The target is a tail assembly chaperone from unclassified Queuovirinae.

Target sequence: MTSKISFKQFKTRDLVASRPTVKIPIYILGVGALENQYLEIVSQYDDKYRQAQAQFWVDCAEMSFGDLKDKEKDELQLRLRAKQMASLVVGWTFEEECNLENATEFLYQNPNMFDAVNVSAAKDEDFFGLRLEGSQKESDS

Starting minibinder sequence: MTREELELRVAAFMQRFMDRAKRIIKRLIRRYFPDPEESKALYKKIVEKIQDFLVKLLRKVLR

All structures and effects described here come from computation, and none has been measured experimentally.

The first mutant carries Q15Y in helix 1 of the binder, where Q15 rests against target Q53 and hydrogen-bonds to target W57. The swap yields a binder predicted to grip the target less firmly than the starting design, which remains the incumbent. No reliable bound arrangement emerges. A bulky, rigid tyrosine probably cannot reproduce the hydrogen bond made by the glutamine amide.

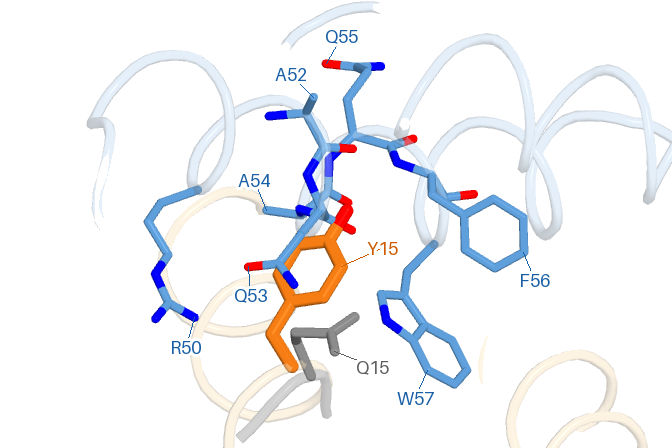
Q15Y overlaid on the earlier pose near target Q53, A54 and W57, with the old side chain in gray, the new one in orange and target residues in blue. Here and below, any dashes link polar atoms that lie close in one sampled model; a bond that most other predictions lack is treated as absent in the text.

V55T alters a helix 2 valine that lies against target W57, C60 and A61. This mutant's modelled binding underperforms the incumbent's, and its position on the target is uncertain. Threonine is nearly the same shape as valine, so the likely cost is a hydroxyl placed against a nonpolar patch.

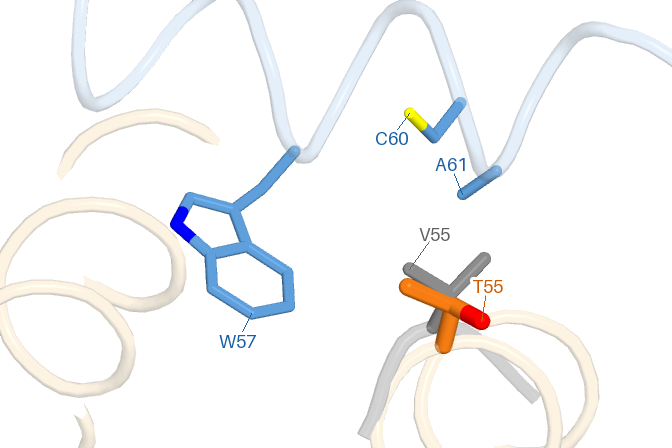
V55T overlaid on the earlier pose, with target W57, C60 and A61.

A11G removes a helix 1 methyl group that contacts target A54 and W57. Introducing it increases predicted affinity, and the mutant becomes the incumbent. G11 only grazes those residues, while binder R59 gains contact with target S64 and binder E48 no longer sits near the like-charged target D74. Losing the methyl may let the binder settle differently, outweighing glycine's usual cost to a helix.

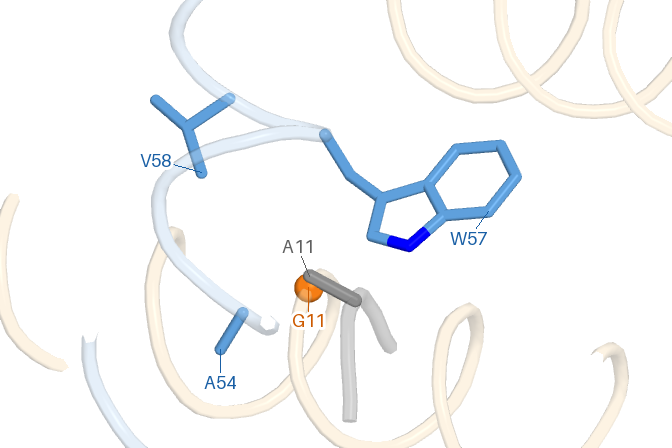
A11G with target A54, W57 and V58.

V55E puts a carboxylate in place of the binder valine, which now touches target W57 and C60. The resulting binder is expected to grip far less firmly than the incumbent and cannot be placed with confidence. Together with V55T, this suggests that the site needs a nonpolar side chain, with charge especially costly to strip of water.

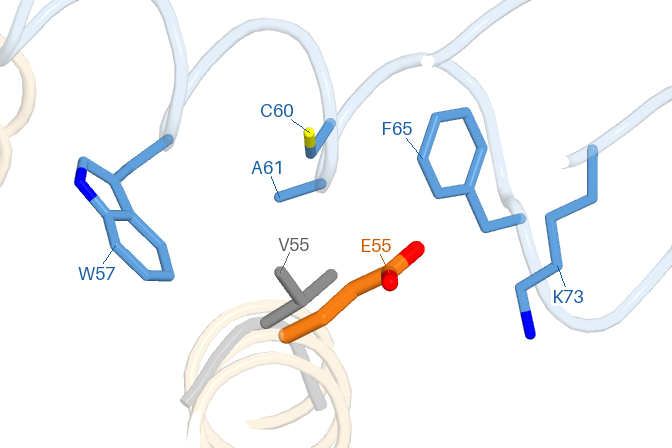
V55E overlaid on the earlier pose, with target W57, C60, A61, F65 and K73.

E7K reverses the charge of a helix 1 residue that touches target V58 and lies close to target E62. The mutant's computed binding far outperforms the incumbent's, and the swap is carried forward with A11G. K7 keeps the V58 contact and forms a salt bridge with E62, although binder R59 leaves target S64. Turning repulsion into attraction is the likely source of the gain.

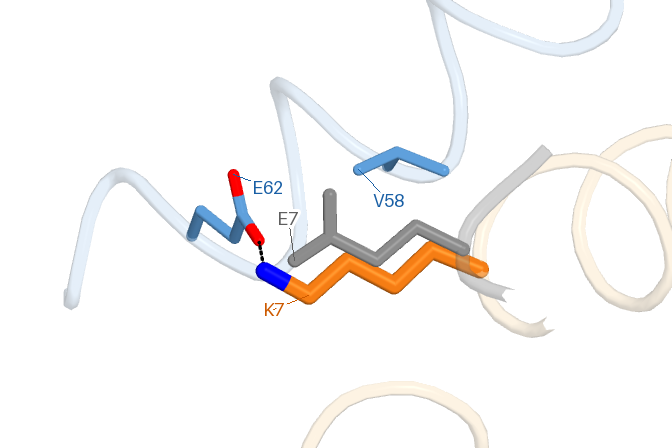
E7K with target V58 and E62.

M14R replaces a helix 1 methionine that lies against target W57. Introducing it sharply decreases predicted affinity, and no dependable complex is obtained. Methionine's flexible, nonpolar chain suits an indole ring, whereas arginine probably brings a charge into a site too enclosed to solvate it.

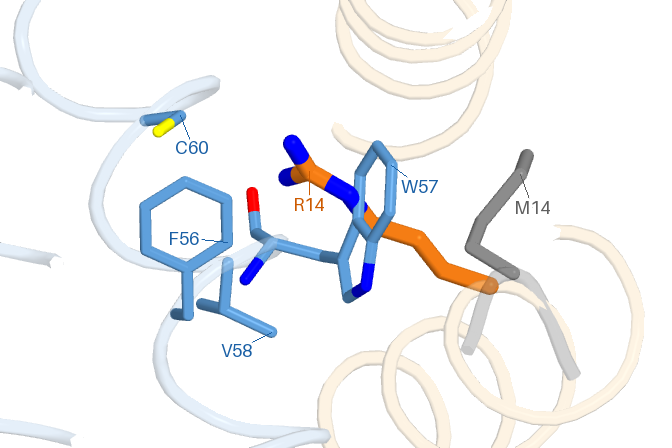
M14R overlaid on the earlier pose, with target F56, W57, V58 and C60.

G11F adds an aromatic ring where the binder's glycine only brushes target A54 and W57. It yields a binder predicted to hold the target far less firmly than the incumbent does. F11 contacts target W57 and A61, but the binder adopts a different pose. The original arrangement apparently leaves no room for the ring.

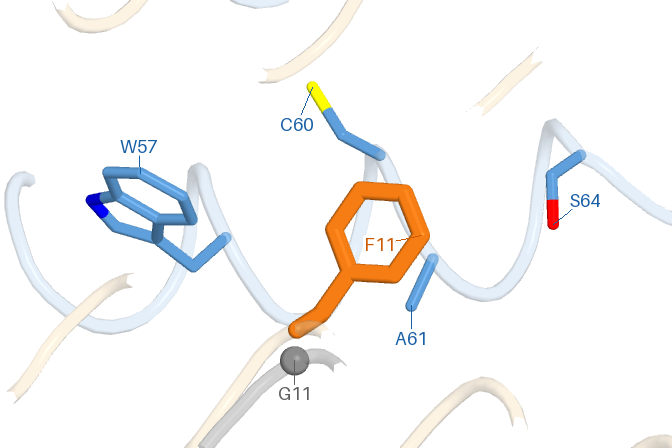
G11F with the old binder overlaid on the new pose, near target W57, C60, A61 and S64.

Q51H changes a helix 2 glutamine that lies against target F56 and W57 and hydrogen-bonds to target R81. The mutant's modelled binding roughly parallels that of the incumbent, which is retained. H51 keeps both aromatic contacts and hydrogen-bonds to target Q77 instead, so one polar interaction seems to substitute for the other.

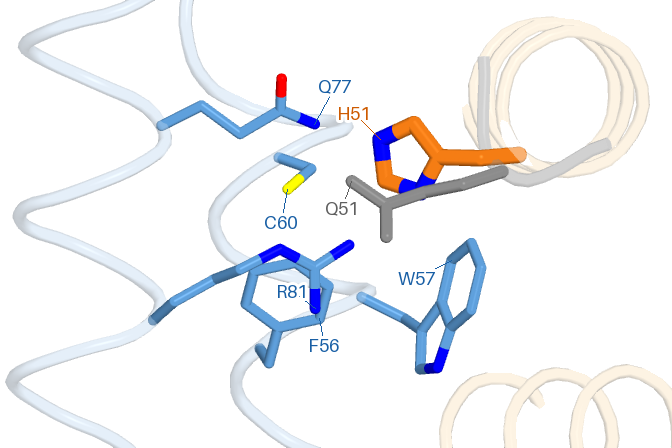
Q51H with target F56, W57, Q77 and R81.

The next mutant combines Q51H with L54R and R59F, all in helix 2. In the incumbent, Q51 engages target F56, W57 and R81, L54 touches target W57, and R59 touches target A61. Introducing these swaps greatly decreases predicted affinity and leaves the bound geometry unresolved. Q51H is tolerated alone, so suspicion falls on the others. A charge at position 54 beside target W57 is a plausible cause, but its effect cannot be separated from that of R59F.

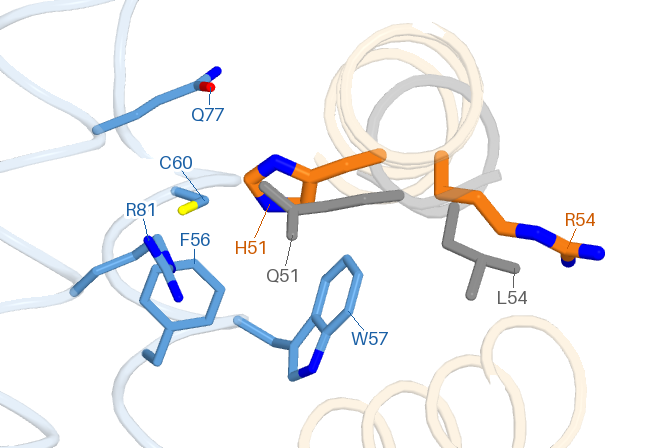
Q51H and L54R with target F56, W57, C60, Q77 and R81.

L58W enlarges a helix 2 leucine that sits against target W57 and A61. The resulting binder is expected to grip far less firmly than the incumbent, and it finds no convincing placement. Both side chains are hydrophobic, so the problem is probably the size and shape of the indole.

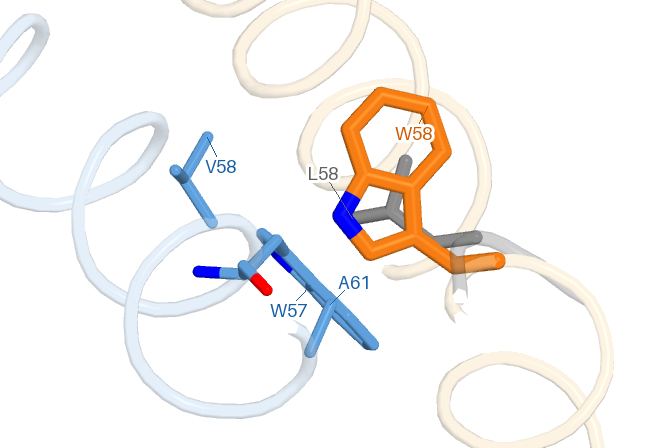
L58W overlaid on the earlier pose, with target W57, V58 and A61.

Q51N shortens the binder glutamine that contacts target F56, W57 and R81. The mutant's computed binding underperforms the incumbent's. N51 hydrogen-bonds to target Q77 and R81 and still touches W57, but it loses F56; elsewhere, binder R59 regains target S64. Since glutamine and histidine both reach F56, that packing may matter more than an added hydrogen bond.

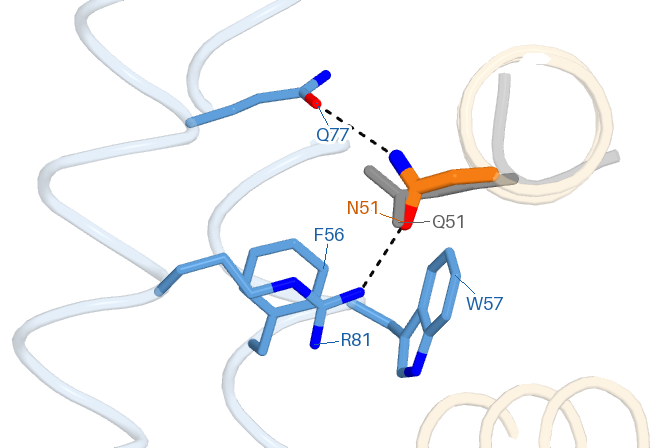
Q51N with target F56, W57, Q77 and R81.

K7Y replaces the binder lysine that touches target V58 and pairs with target E62. Introducing it greatly lowers predicted affinity. Y7 retains V58 but has no salt bridge, and new packing and hydrogen bonding between binder R59 and target S64 do not compensate. Glutamate, lysine and tyrosine all reach V58, which points to positive charge as lysine's advantage.

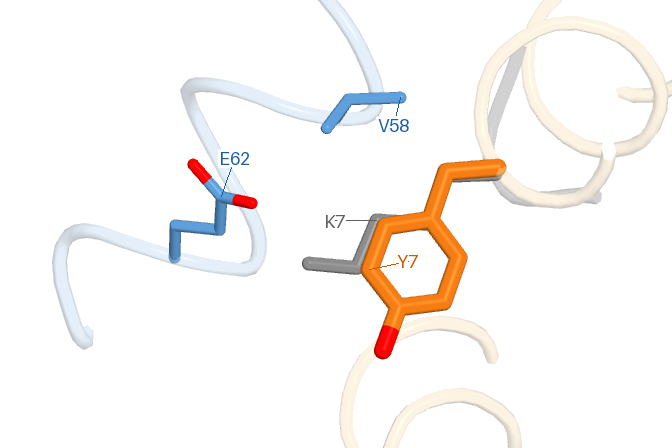
K7Y with target V58 and E62.

G11A, K26R and L62I are made together. In helix 1, G11 grazes target A54 and W57 and K26 has no steady target contact, while L62 in helix 2 skims target A61. The swaps yield a binder predicted to grip less firmly than the incumbent. A11 presses on target A54, binder I62 and V55 both meet target A61, and binder K7 loses target V58. The restored methyl may displace helix 1, in keeping with the A11G result, though the other swaps could contribute.

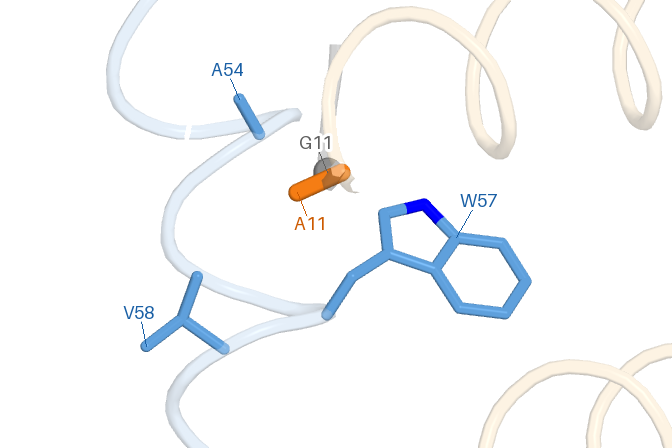
G11A with target A54, W57 and V58.

Another mutant joins Q15N, K26V and Q51S. Binder Q15 contacts target Q53 and W57, binder Q51 contacts target F56, W57 and R81, and binder K26 has no regular partner on the target. Modelled binding falls far below the incumbent's. The pose shifts, with N15 touching target A54 in place of its former partners and S51 keeping only the hydrogen bond to R81. Shortening both glutamines probably withdraws support from around W57, but no single swap can be blamed.

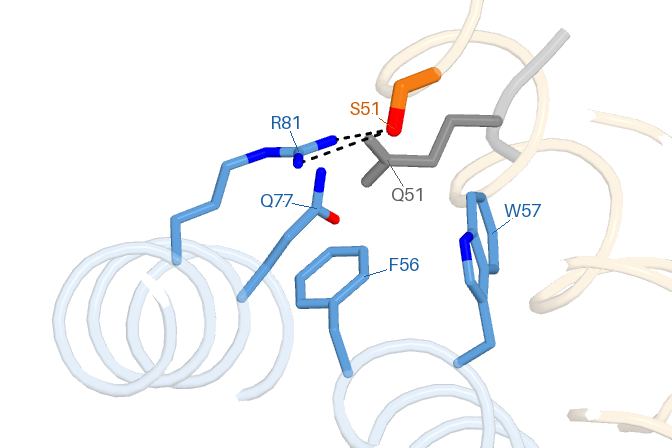
Q51S with target F56, W57, Q77 and R81.

M18Y, L58I and R63Q are introduced as a set. M18 in helix 1 touches target W57, L58 in helix 2 touches target W57 and A61, and the binder's terminal R63 makes no lasting contact. The swaps increase predicted affinity, and all three pass into the new incumbent. Y18 lies against target R81 as well as W57, I58 keeps the leucine's partners, and Q63 stays free of steady contact. An aromatic ring can pack favorably against arginine, making Y18 a plausible contributor, although its effect is not isolated.

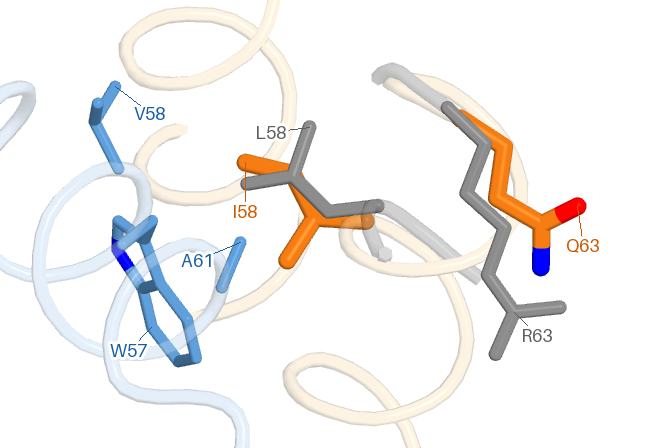
L58I and R63Q with target W57, V58 and A61.

G11A, I29V and I58L come next. Binder G11 lightly touches target A54, W57 and V58, I29 in helix 1 has no stable target contact, and binder I58 meets target W57 and A61. The combination yields a binder expected to grip far less firmly than the incumbent. A11 contacts target A54, L58 keeps the isoleucine's partners, V29 remains uninvolved, and binder M14 loses target W57. Alanine at position 11 again coincides with a lost helix 1 contact, suggesting that it acts as a wedge, though the other swaps may share responsibility.

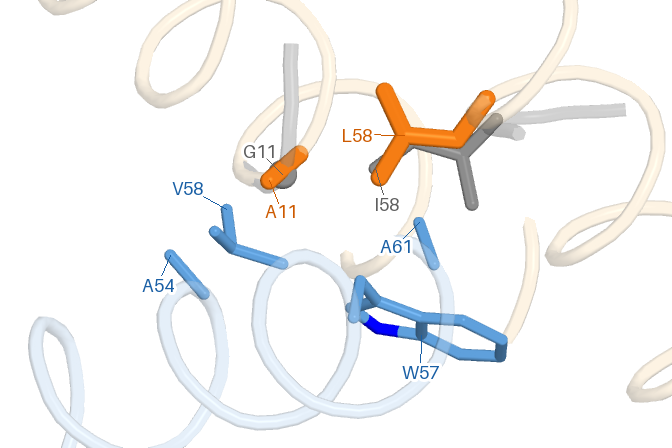
I58L and G11A with target A54, W57, V58 and A61.

L8T, Q51L and D52N span both helices. L8 in helix 1 rests on target A54 and Q55. In helix 2, Q51 touches target F56 and W57 and now hydrogen-bonds to target Q77 and R81, while D52 grazes Q77. The mutant's computed binding greatly underperforms the incumbent's. T8 scarcely reaches A54, and L51 contacts F56, W57 and R81 without hydrogen bonds. N52 gains a hydrogen bond to Q77, and binder L62 meets target A61. The lost packing at position 8 and lost polar bonds at position 51 may together outweigh these gains.

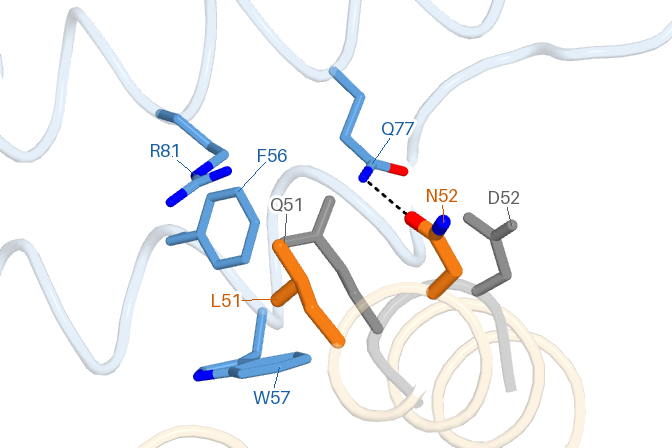
Q51L and D52N with target F56, W57, Q77 and R81.

L8I changes only the branching of the binder leucine that rests on target A54 and Q55. Introducing it leaves predicted affinity essentially unchanged, and the incumbent stands. I8 keeps Q55 but loses A54, suggesting that this site tolerates some change of shape in a hydrophobic side chain of equal size.

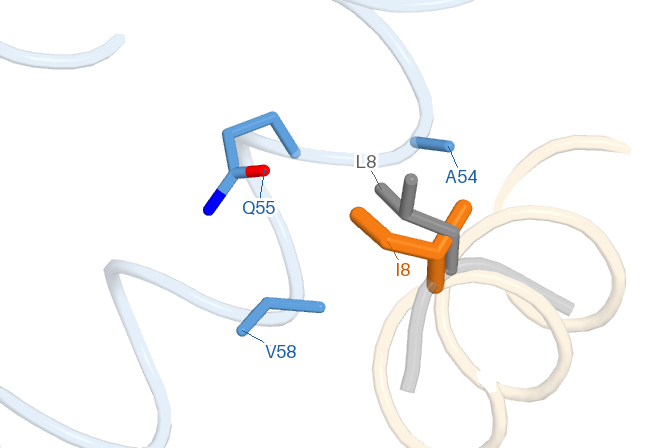
L8I with target A54, Q55 and V58.

The best design overall carries E7K, A11G, M18Y, L58I and R63Q. It is predicted to bind far better than the starting design, and its interface is modelled with confidence.

Final sequence: MTREELKLRVGAFMQRFYDRAKRIIKRLIRRYFPDPEESKALYKKIVEKIQDFLVKLIRKVLQ

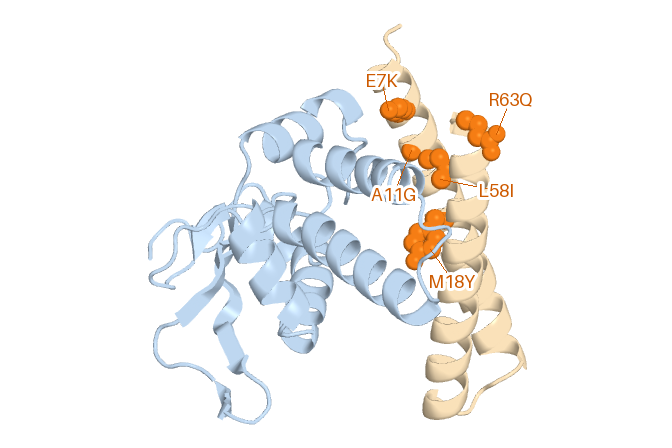
The whole final complex, with the target in pale blue, the binder in pale orange and side chains that differ from the start as orange spheres.

The predictions favor a binder that surrounds target W57 with closely fitting, uncharged side chains. Binder M14, Y18, L54, V55 and I58 supply the packing, with V55 extending to target C60 and I58 to target A61, while binder Q15 hydrogen-bonds to W57. Y18 also reaches target R81, although Y18 and I58 are supported only as part of a set with Q63. Around this core, the models prefer a positive charge at binder position 7 opposite target E62, leucine or isoleucine at position 8, and glycine at position 11. Position 51 is best served by glutamine or histidine, which both reach target F56 and hydrogen-bond to target Q77 or R81.

The predictions disfavor polarity at binder position 55, arginine at 14, tyrosine at 15, tryptophan at 58, added bulk at 11, a shortened side chain at 51 and loss of the positive charge at 7.